Designing a minibinder against CasB

The target is the CRISPR system Cascade subunit CasB, from Nocardioides.

Target sequence: MTTQTAAVDDPLEEFVHGQVMRLWHDYSADRADAVATLARLRRTFPHGGEVAPESFELFERGFPTELAGRGDGPSPAELAVAASLALYAFHQQSRRSAAAHRRGGQYTVGRAAGVLRTRTNPQGVERRLQVMIRATSVVPLLEHLRGFVSLLRTHDVPLDYAWLARDLAAAHSPAGLRGVRMRWSRDFYRPRSAETEPTPGDPA

Starting binder sequence: MAKTKEERKAAIKRASDLLYEWMAEDDDDEVMDIKSELIADFYLIIPGGLDEEDDEEAYNKFVEYLKKKDSPEAKKLLKALE

Folding the sequences together gives this model.
Amino acid sequence: MTTQTAAVDDPLEEFVHGQVMRLWHDYSADRADAVATLARLRRTFPHGGEVAPESFELFERGFPTELAGRGDGPSPAELAVAASLALYAFHQQSRRSAAAHRRGGQYTVGRAAGVLRTRTNPQGVERRLQVMIRATSVVPLLEHLRGFVSLLRTHDVPLDYAWLARDLAAAHSPAGLRGVRMRWSRDFYRPRSAETEPTPGDPA
Amino acid sequence: MAKTKEERKAAIKRASDLLYEWMAEDDDDEVMDIKSELIADFYLIIPGGLDEEDDEEAYNKFVEYLKKKDSPEAKKLLKALE
């Protein structure tokens, strides 16, 4: 009955989490190659929904082959990885004492927005979330996420970047996008004090 | 002196391109904090960002917001909008 969590098996989440944890360990240890890698990752953000050809080195090792695209553009998973890792690198830059990435249900976009609401203008935070959930496709959603993550960085609010990647990949379909809207909204409005304080989603 | 819809759209695109470049730059903490606030405030003041209908009032509000800022970064962003 020794169980690791059964929720660890999503290949996309596992890939993103593994990449981030490796970077965090090296970056917090002040390794120069980790600094250079974070700088390169910031350049992988998919501007206009495109993944630049040189950014495909992100997928060279360990990326699940069933998630790879077939040459007519990035797959939903490839776009999600490029976006999530770039946003992580932006968030983590110059912050060696606290991880920007934490796994767990208390670190979703909606929960992170809930934390922001307690640290800055609550009406402004609500409006930013509303703008994201009104996005009609993943491309404008990605643009709004840049501003949202800037705010997380400013107020030192961590995010589950592995879960973010899963949400972004799902957002490529209308049903998936509706699901993302509902999850983020529910998490934002759910009272934190009404629940047992969650055990932190285990960063490794 | 009022911009047309097409001119505002072009200005918003120029600003978005600059904010994208800022995300990739290696800056010290102070500059990163200034840029991060400007990125966040851009999306706060211009509702819907790039995927909403043109909103002249929001555009003008952001221009006036930037005019009150005293940082080189805010001046560069204002120039991109103008």

All structures and outcomes here are a model's predictions, and none has been confirmed by measurement.

If E30→D were the only difference from the starting binder, would binding remain the same? Yes, it is predicted to stay about the same. This position in the binder's second helix makes no lasting contact with CasB as either glutamate or aspartate, so shortening the acid has little to disturb. The starting design remains the current lead.

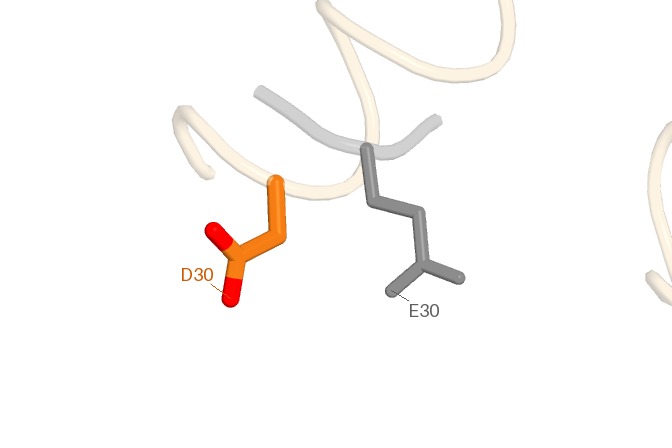
E30→D, with no target residue near enough to draw; close-ups show the old side chain in gray, the new one in orange and target residues in blue. Dashes in these pictures mark polar contacts in a single prediction; the text goes by what most predictions agree on, which may be fewer bonds.

Would you expect A40→G to help this binder engage the target? Yes, it is predicted to help. In the second helix, alanine rests against target S150 and L151 and forms a backbone hydrogen bond with R128; glycine makes its backbone bond with S150 instead. Binder S36 gains a hydrogen bond to the target S150 backbone, while binder L44 and E52 reach target V125 and V131. Removing the methyl group probably lets the helix settle more snugly. This mutant becomes the current lead.

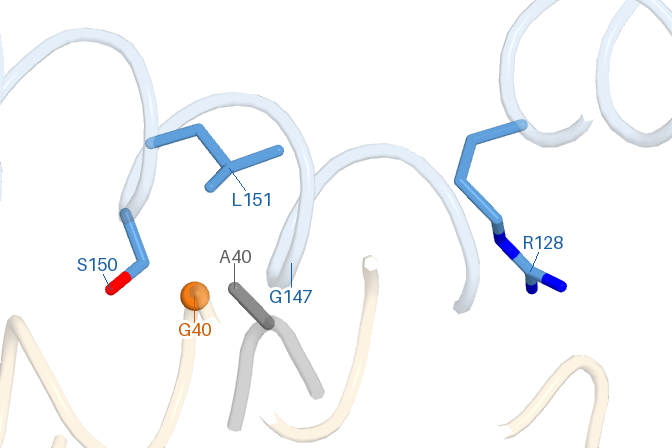
A40→G with target R128, G147, S150 and L151.

Should M23→L + E25→Y be considered a downgrade from the current lead? Yes, a predicted downgrade. At position 23 in the first helix, leucine keeps methionine's contacts with target F90 and R146 but loses its backbone hydrogen bond with R42. In the following loop, Y25 preserves glutamate's backbone bond with R42 while giving up the negative charge. Either the branched leucine or the loss of an acid near arginine could be responsible, and neither edit is kept.

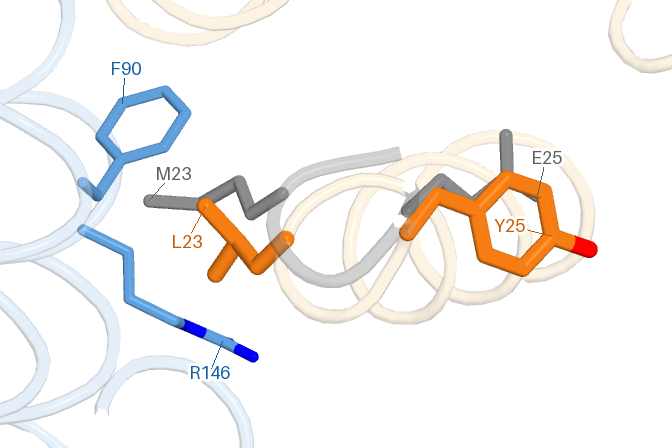
M23→L + E25→Y with target F90 and R146.

Relative to the current lead, is D26→E + E37→D a tighter or a looser binder? Looser, the model predicts. Loop residue D26 forms a salt bridge with target R42, whereas the longer glutamate lies against target A39. In the second helix, D37 gains a hydrogen bond to target T154, which E37 only grazed. Binder Y20 and M23 pick up target F45, but L44 and E52 lose target V125 and V131. The broken salt bridge is a plausible cost, though the edits cannot be judged separately.

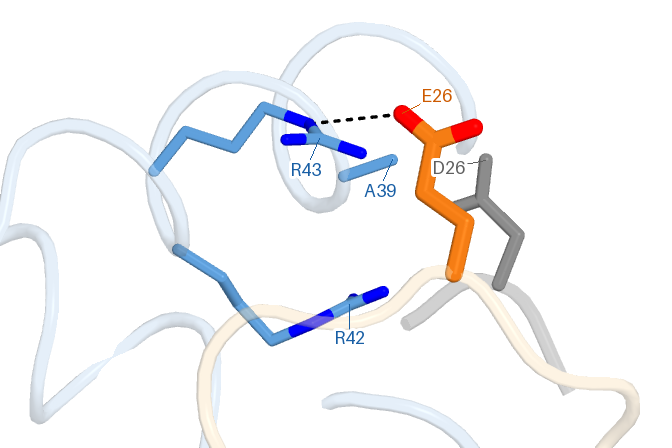
D26→E with target A39, R42 and R43.

How does D33→L + Y43→V alter the way the binder recognises CasB? Predicted recognition worsens sharply. Both positions lie in the second helix. D33 pairs with target R95 and R153, salt bridges that leucine cannot make. Y43 fits among target R128, H144, G147, F148 and L151, with hydrogen bonds involving its own backbone and that of H144. The smaller valine loses those bonds and touches only R128, G147 and L151. Charge pairing and packing suffer together, so either edit may account for much of the drop.

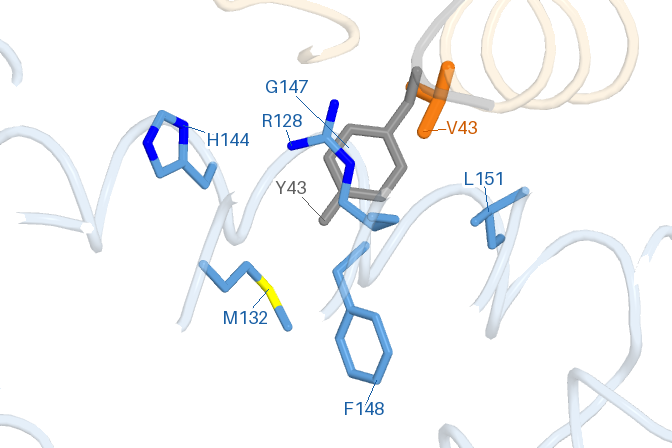
Y43→V with target R128, M132, H144, G147, F148 and L151.

What effect does Y43→D have on binding? An unfavourable one: computed binding suffers. Aspartate forms a salt bridge with target R128 and a hydrogen bond to the G147 backbone, but gives up tyrosine's contacts with H144, F148 and L151. Binder L44 and E52 also lose target V125 and V131. This single edit suggests that filling the site with a large ring is worth more than adding a charge pair. Tyrosine stays.

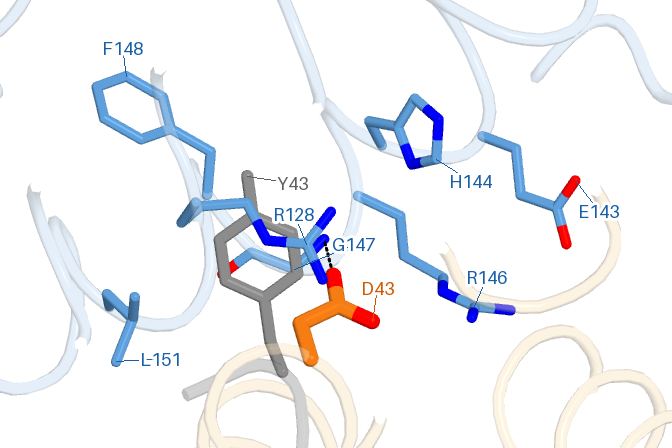
Y43→D with target R128, H144, G147, F148 and L151 among the residues drawn.

If S36→K were the only change to the current lead, would binding remain the same? No, it is predicted to fall steeply. From the second helix, the small serine hydrogen-bonds to target S150 and T154 and sits against R153. Lysine stretches to target F90 and Q93, bonding with both, but of serine's bonds it retains only the backbone link to S150. It also brings a positive charge close to R153. Repulsion and the loss of short polar contacts probably outweigh the new interactions.

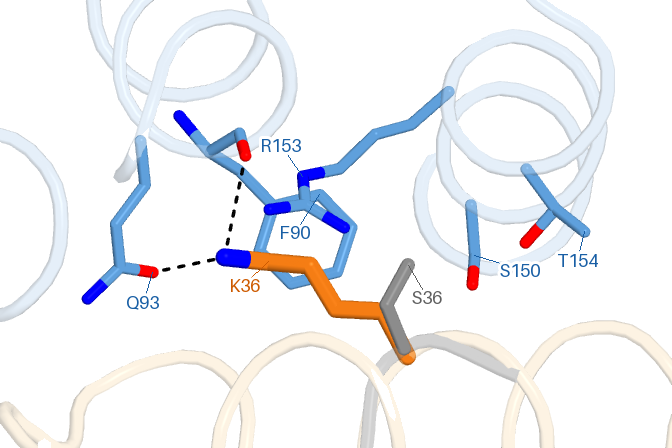
S36→K with target F90, Q93, S150, R153 and T154.

Would you expect S36→G + I46→Y to help the binder engage CasB? No, the pair is predicted to hinder engagement severely. Glycine loses serine's hydrogen bonds and only skims target F90, S150 and T154. In the loop after the second helix, I46 brushes target R128, while tyrosine finds no stable partner. Binder Y43 also loses its backbone bond with R128. Taken with the lysine mutant, this suggests that position 36 needs a small hydrogen-bonding group, although Y46 may share the blame.

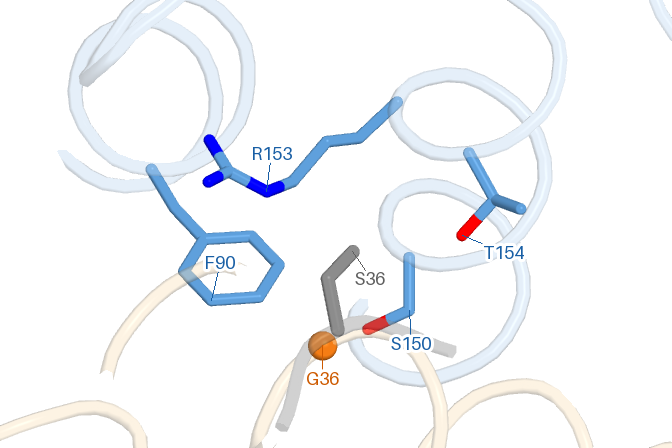
S36→G with target F90, S150, R153 and T154.

Should D28→E + I46→N count as a downgrade from the current lead? No, it is a predicted upgrade. Loop position 28 has no persistent contact with CasB before or after. N46 lies against target R128 more fully than isoleucine did, and binder L50 gains contact with target E143. A small polar amide may suit the charged surroundings better than a hydrocarbon, but neither edit is tested alone. Both join A40→G in the current lead.

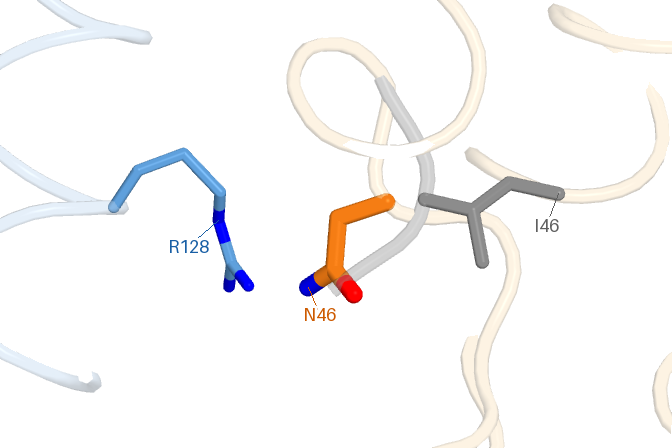
I46→N with target R128.

Is the L44→V mutant a tighter or a looser binder than the current lead? Much looser, by prediction. Leucine, late in the second helix, nestles against target G124, V125 and L151. Valine keeps these partners and adds N121, and binder N46 gains a hydrogen bond to target R128. However, binder L50 leaves target E143 and H144, and binder E52 loses its salt bridge with R128. The shorter, beta-branched side chain may reseat the helix end and displace the following loop.

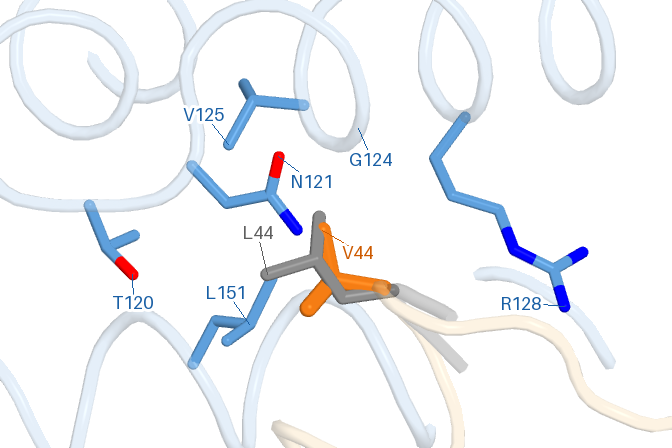
L44→V with target T120, N121, G124, V125, R128 and L151.

How does D41→E alter recognition of the target? Computed recognition becomes far worse. D41, in the second helix, makes only glancing contact with target L151, yet with glutamate the model cannot place the binder reliably. There are therefore no trustworthy new contacts to compare, and the old one does not explain so large an effect. Aspartate is retained.

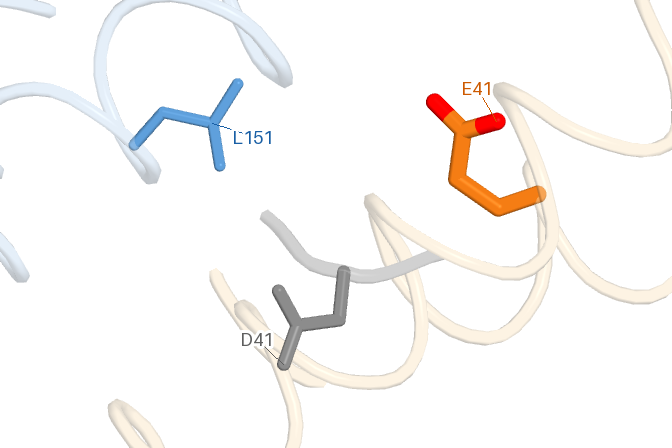
D41→E with target L151, the mutant laid onto the earlier design's pose.

How would you characterise the effect of L44→P on binding? It is predicted to be strongly unfavourable. Proline abandons target G124, V125 and L151 for R128, and the binder shifts position. Its first helix gains contacts with target R146, F45 and R43, but binder S36, Y43 and N46 lose their packing with target R153, F148 and R128, respectively. Proline lacks the backbone NH that a helix uses and may distort this one. Like valine, it seems unable to replace leucine's shape.

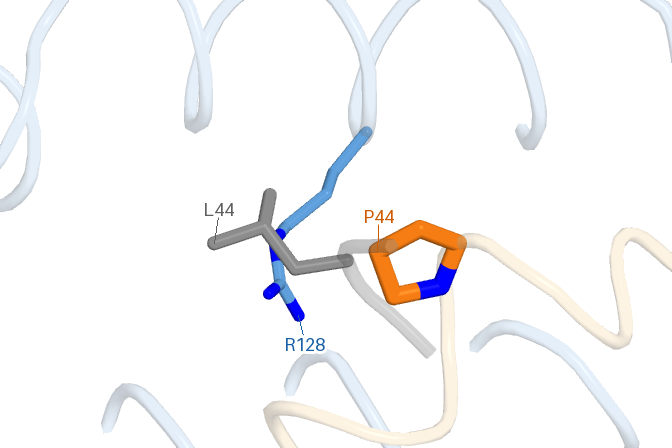
L44→P with target R128, the old binder laid onto the new pose.

If D26→N + D29→E were the only differences from the current lead, would binding hold steady? No, a large decrease is predicted. N26 reduces the loop's salt bridge with target R42 to a hydrogen bond. E29, early in the second helix, still touches target S94 but loses aspartate's hydrogen bond to it. Farther away, binder L50 loses target H144, and E52 loses its salt bridge with target R128. Both aspartates may be well matched to their partners, though their contributions cannot be separated.

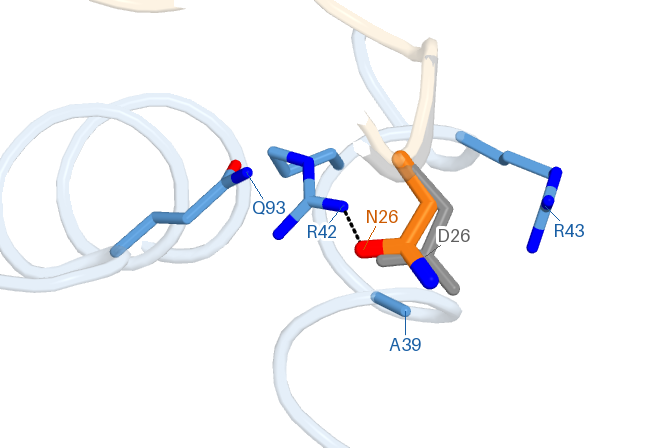
D26→N with target A39, R42, R43 and Q93.

Would you expect I39→V to help the binder engage CasB? No, predicted engagement is essentially unaffected. Both residues lean on target S150 from the second helix, so isoleucine's extra carbon appears dispensable. Binder S36 loses its hydrogen bond to target T154 without evident cost, suggesting that this particular bond is not essential. The current lead keeps isoleucine.

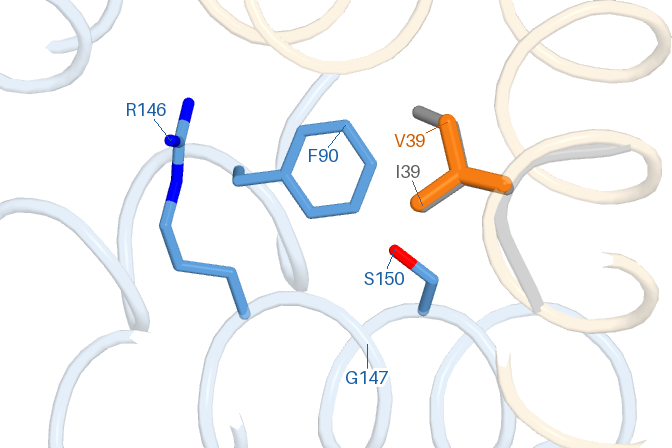
I39→V with target F90, R146, G147 and S150.

Should Y20→N + Y43→M be considered a downgrade from the current lead? Yes, the model predicts a large one. In the first helix, Y20 lies against target R146; asparagine hydrogen-bonds to it and touches target H47. M43 keeps target R128, G147 and F148 and adds M132, but loses H144 and the backbone bond with R128. The first helix gains further contacts, while binder L50 loses target E143 and H144. Methionine probably replaces tyrosine's ring and hydroxyl poorly, although Y20→N may also contribute.

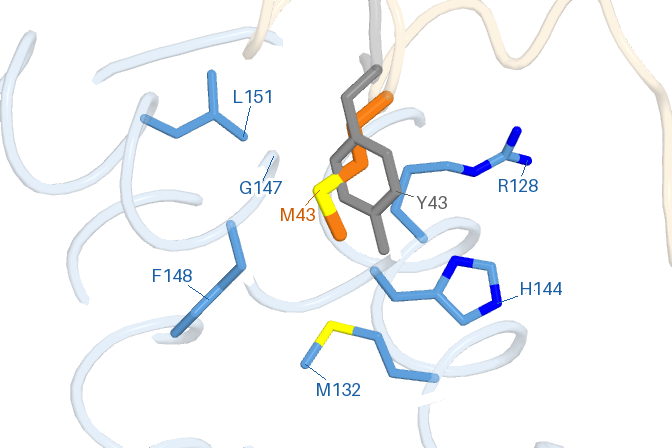
Y43→M with target R128, M132, H144, G147, F148 and L151.

Does E52→V give a tighter or a looser binder than the current lead? A looser one is predicted. This loop glutamate forms a salt bridge with target R128 and rests against V131, whereas valine holds no lasting contact. The position seems to need a side chain that is both long enough to reach CasB and charged to complement arginine.

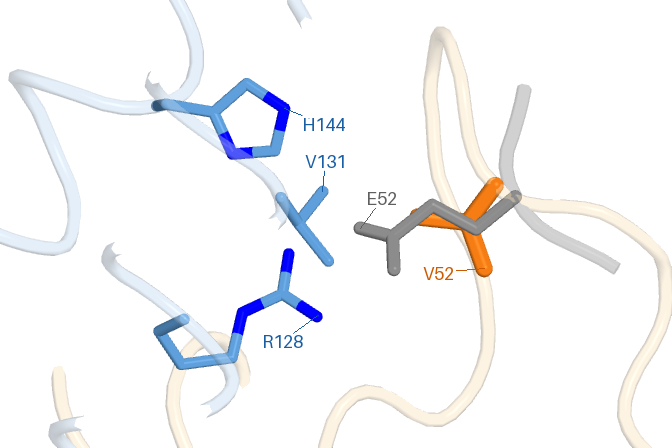
E52→V with target R128, V131 and H144.

How does G40→E + L50→G alter recognition of CasB? Predicted recognition deteriorates greatly. Where glycine only skims the target, E40 presses against L151, T154 and H155 and hydrogen-bonds to H155. Binder S36 gains a hydrogen bond to target R153 but loses its packing there and its bonds to T154 and the S150 backbone. In the loop, G50 gives up leucine's contacts with target E143 and H144. Crowding at position 40 would fit the earlier gain from glycine, but removing the leucine could matter as much.

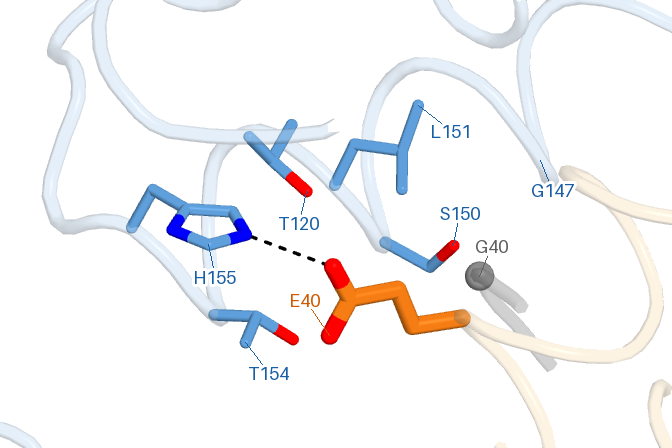
G40→E with target T120, G147, S150, L151, T154 and H155.

The best design overall carries A40→G + D28→E + I46→N. It is predicted to bind far better than the starting design, with a confidently modelled interface.

Final binder sequence: MAKTKEERKAAIKRASDLLYEWMAEDDEDEVMDIKSELIGDFYLINPGGLDEEDDEEAYNKFVEYLKKKDSPEAKKLLKALE

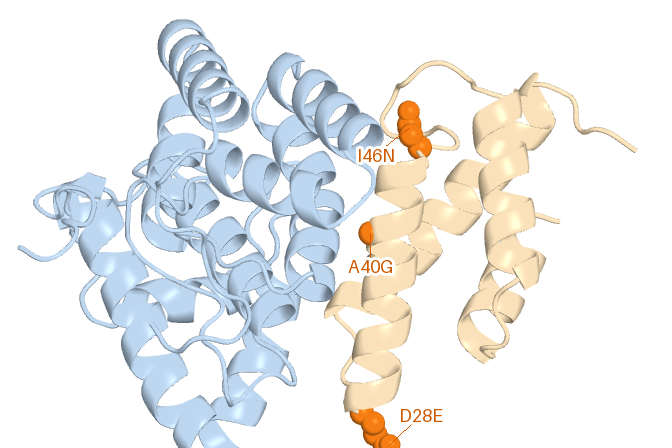
The whole final complex, with the target in pale blue, the binder in pale orange and side chains that differ from the start as orange spheres.

The predictions favor a binder whose second helix fits closely against CasB. That means a small hydrogen-bonding serine at 36 beside target S150 and R153, glycine at 40, tyrosine at 43 among target R128, H144, G147 and F148, and leucine at 44 against target G124, V125 and L151. Position 39 accepts isoleucine or valine, and position 30 either acid.

Around this core, the predictions favor acids facing the target's arginines: binder D26 with R42, D33 with R95 and R153, and E52 with R128, of which only E52 is tested alone. Evidence from paired edits also supports keeping binder Y20 and M23 against target R146, D29 beside target S94, N46 against target R128 and L50 against target E143 and H144.

The predictions argue against lysine at 36, valine or proline at 44, replacing the tyrosine at 43, lengthening D41 and, less certainly, adding bulk at 40. New contacts often fail to pay when they come at the expense of the existing fit.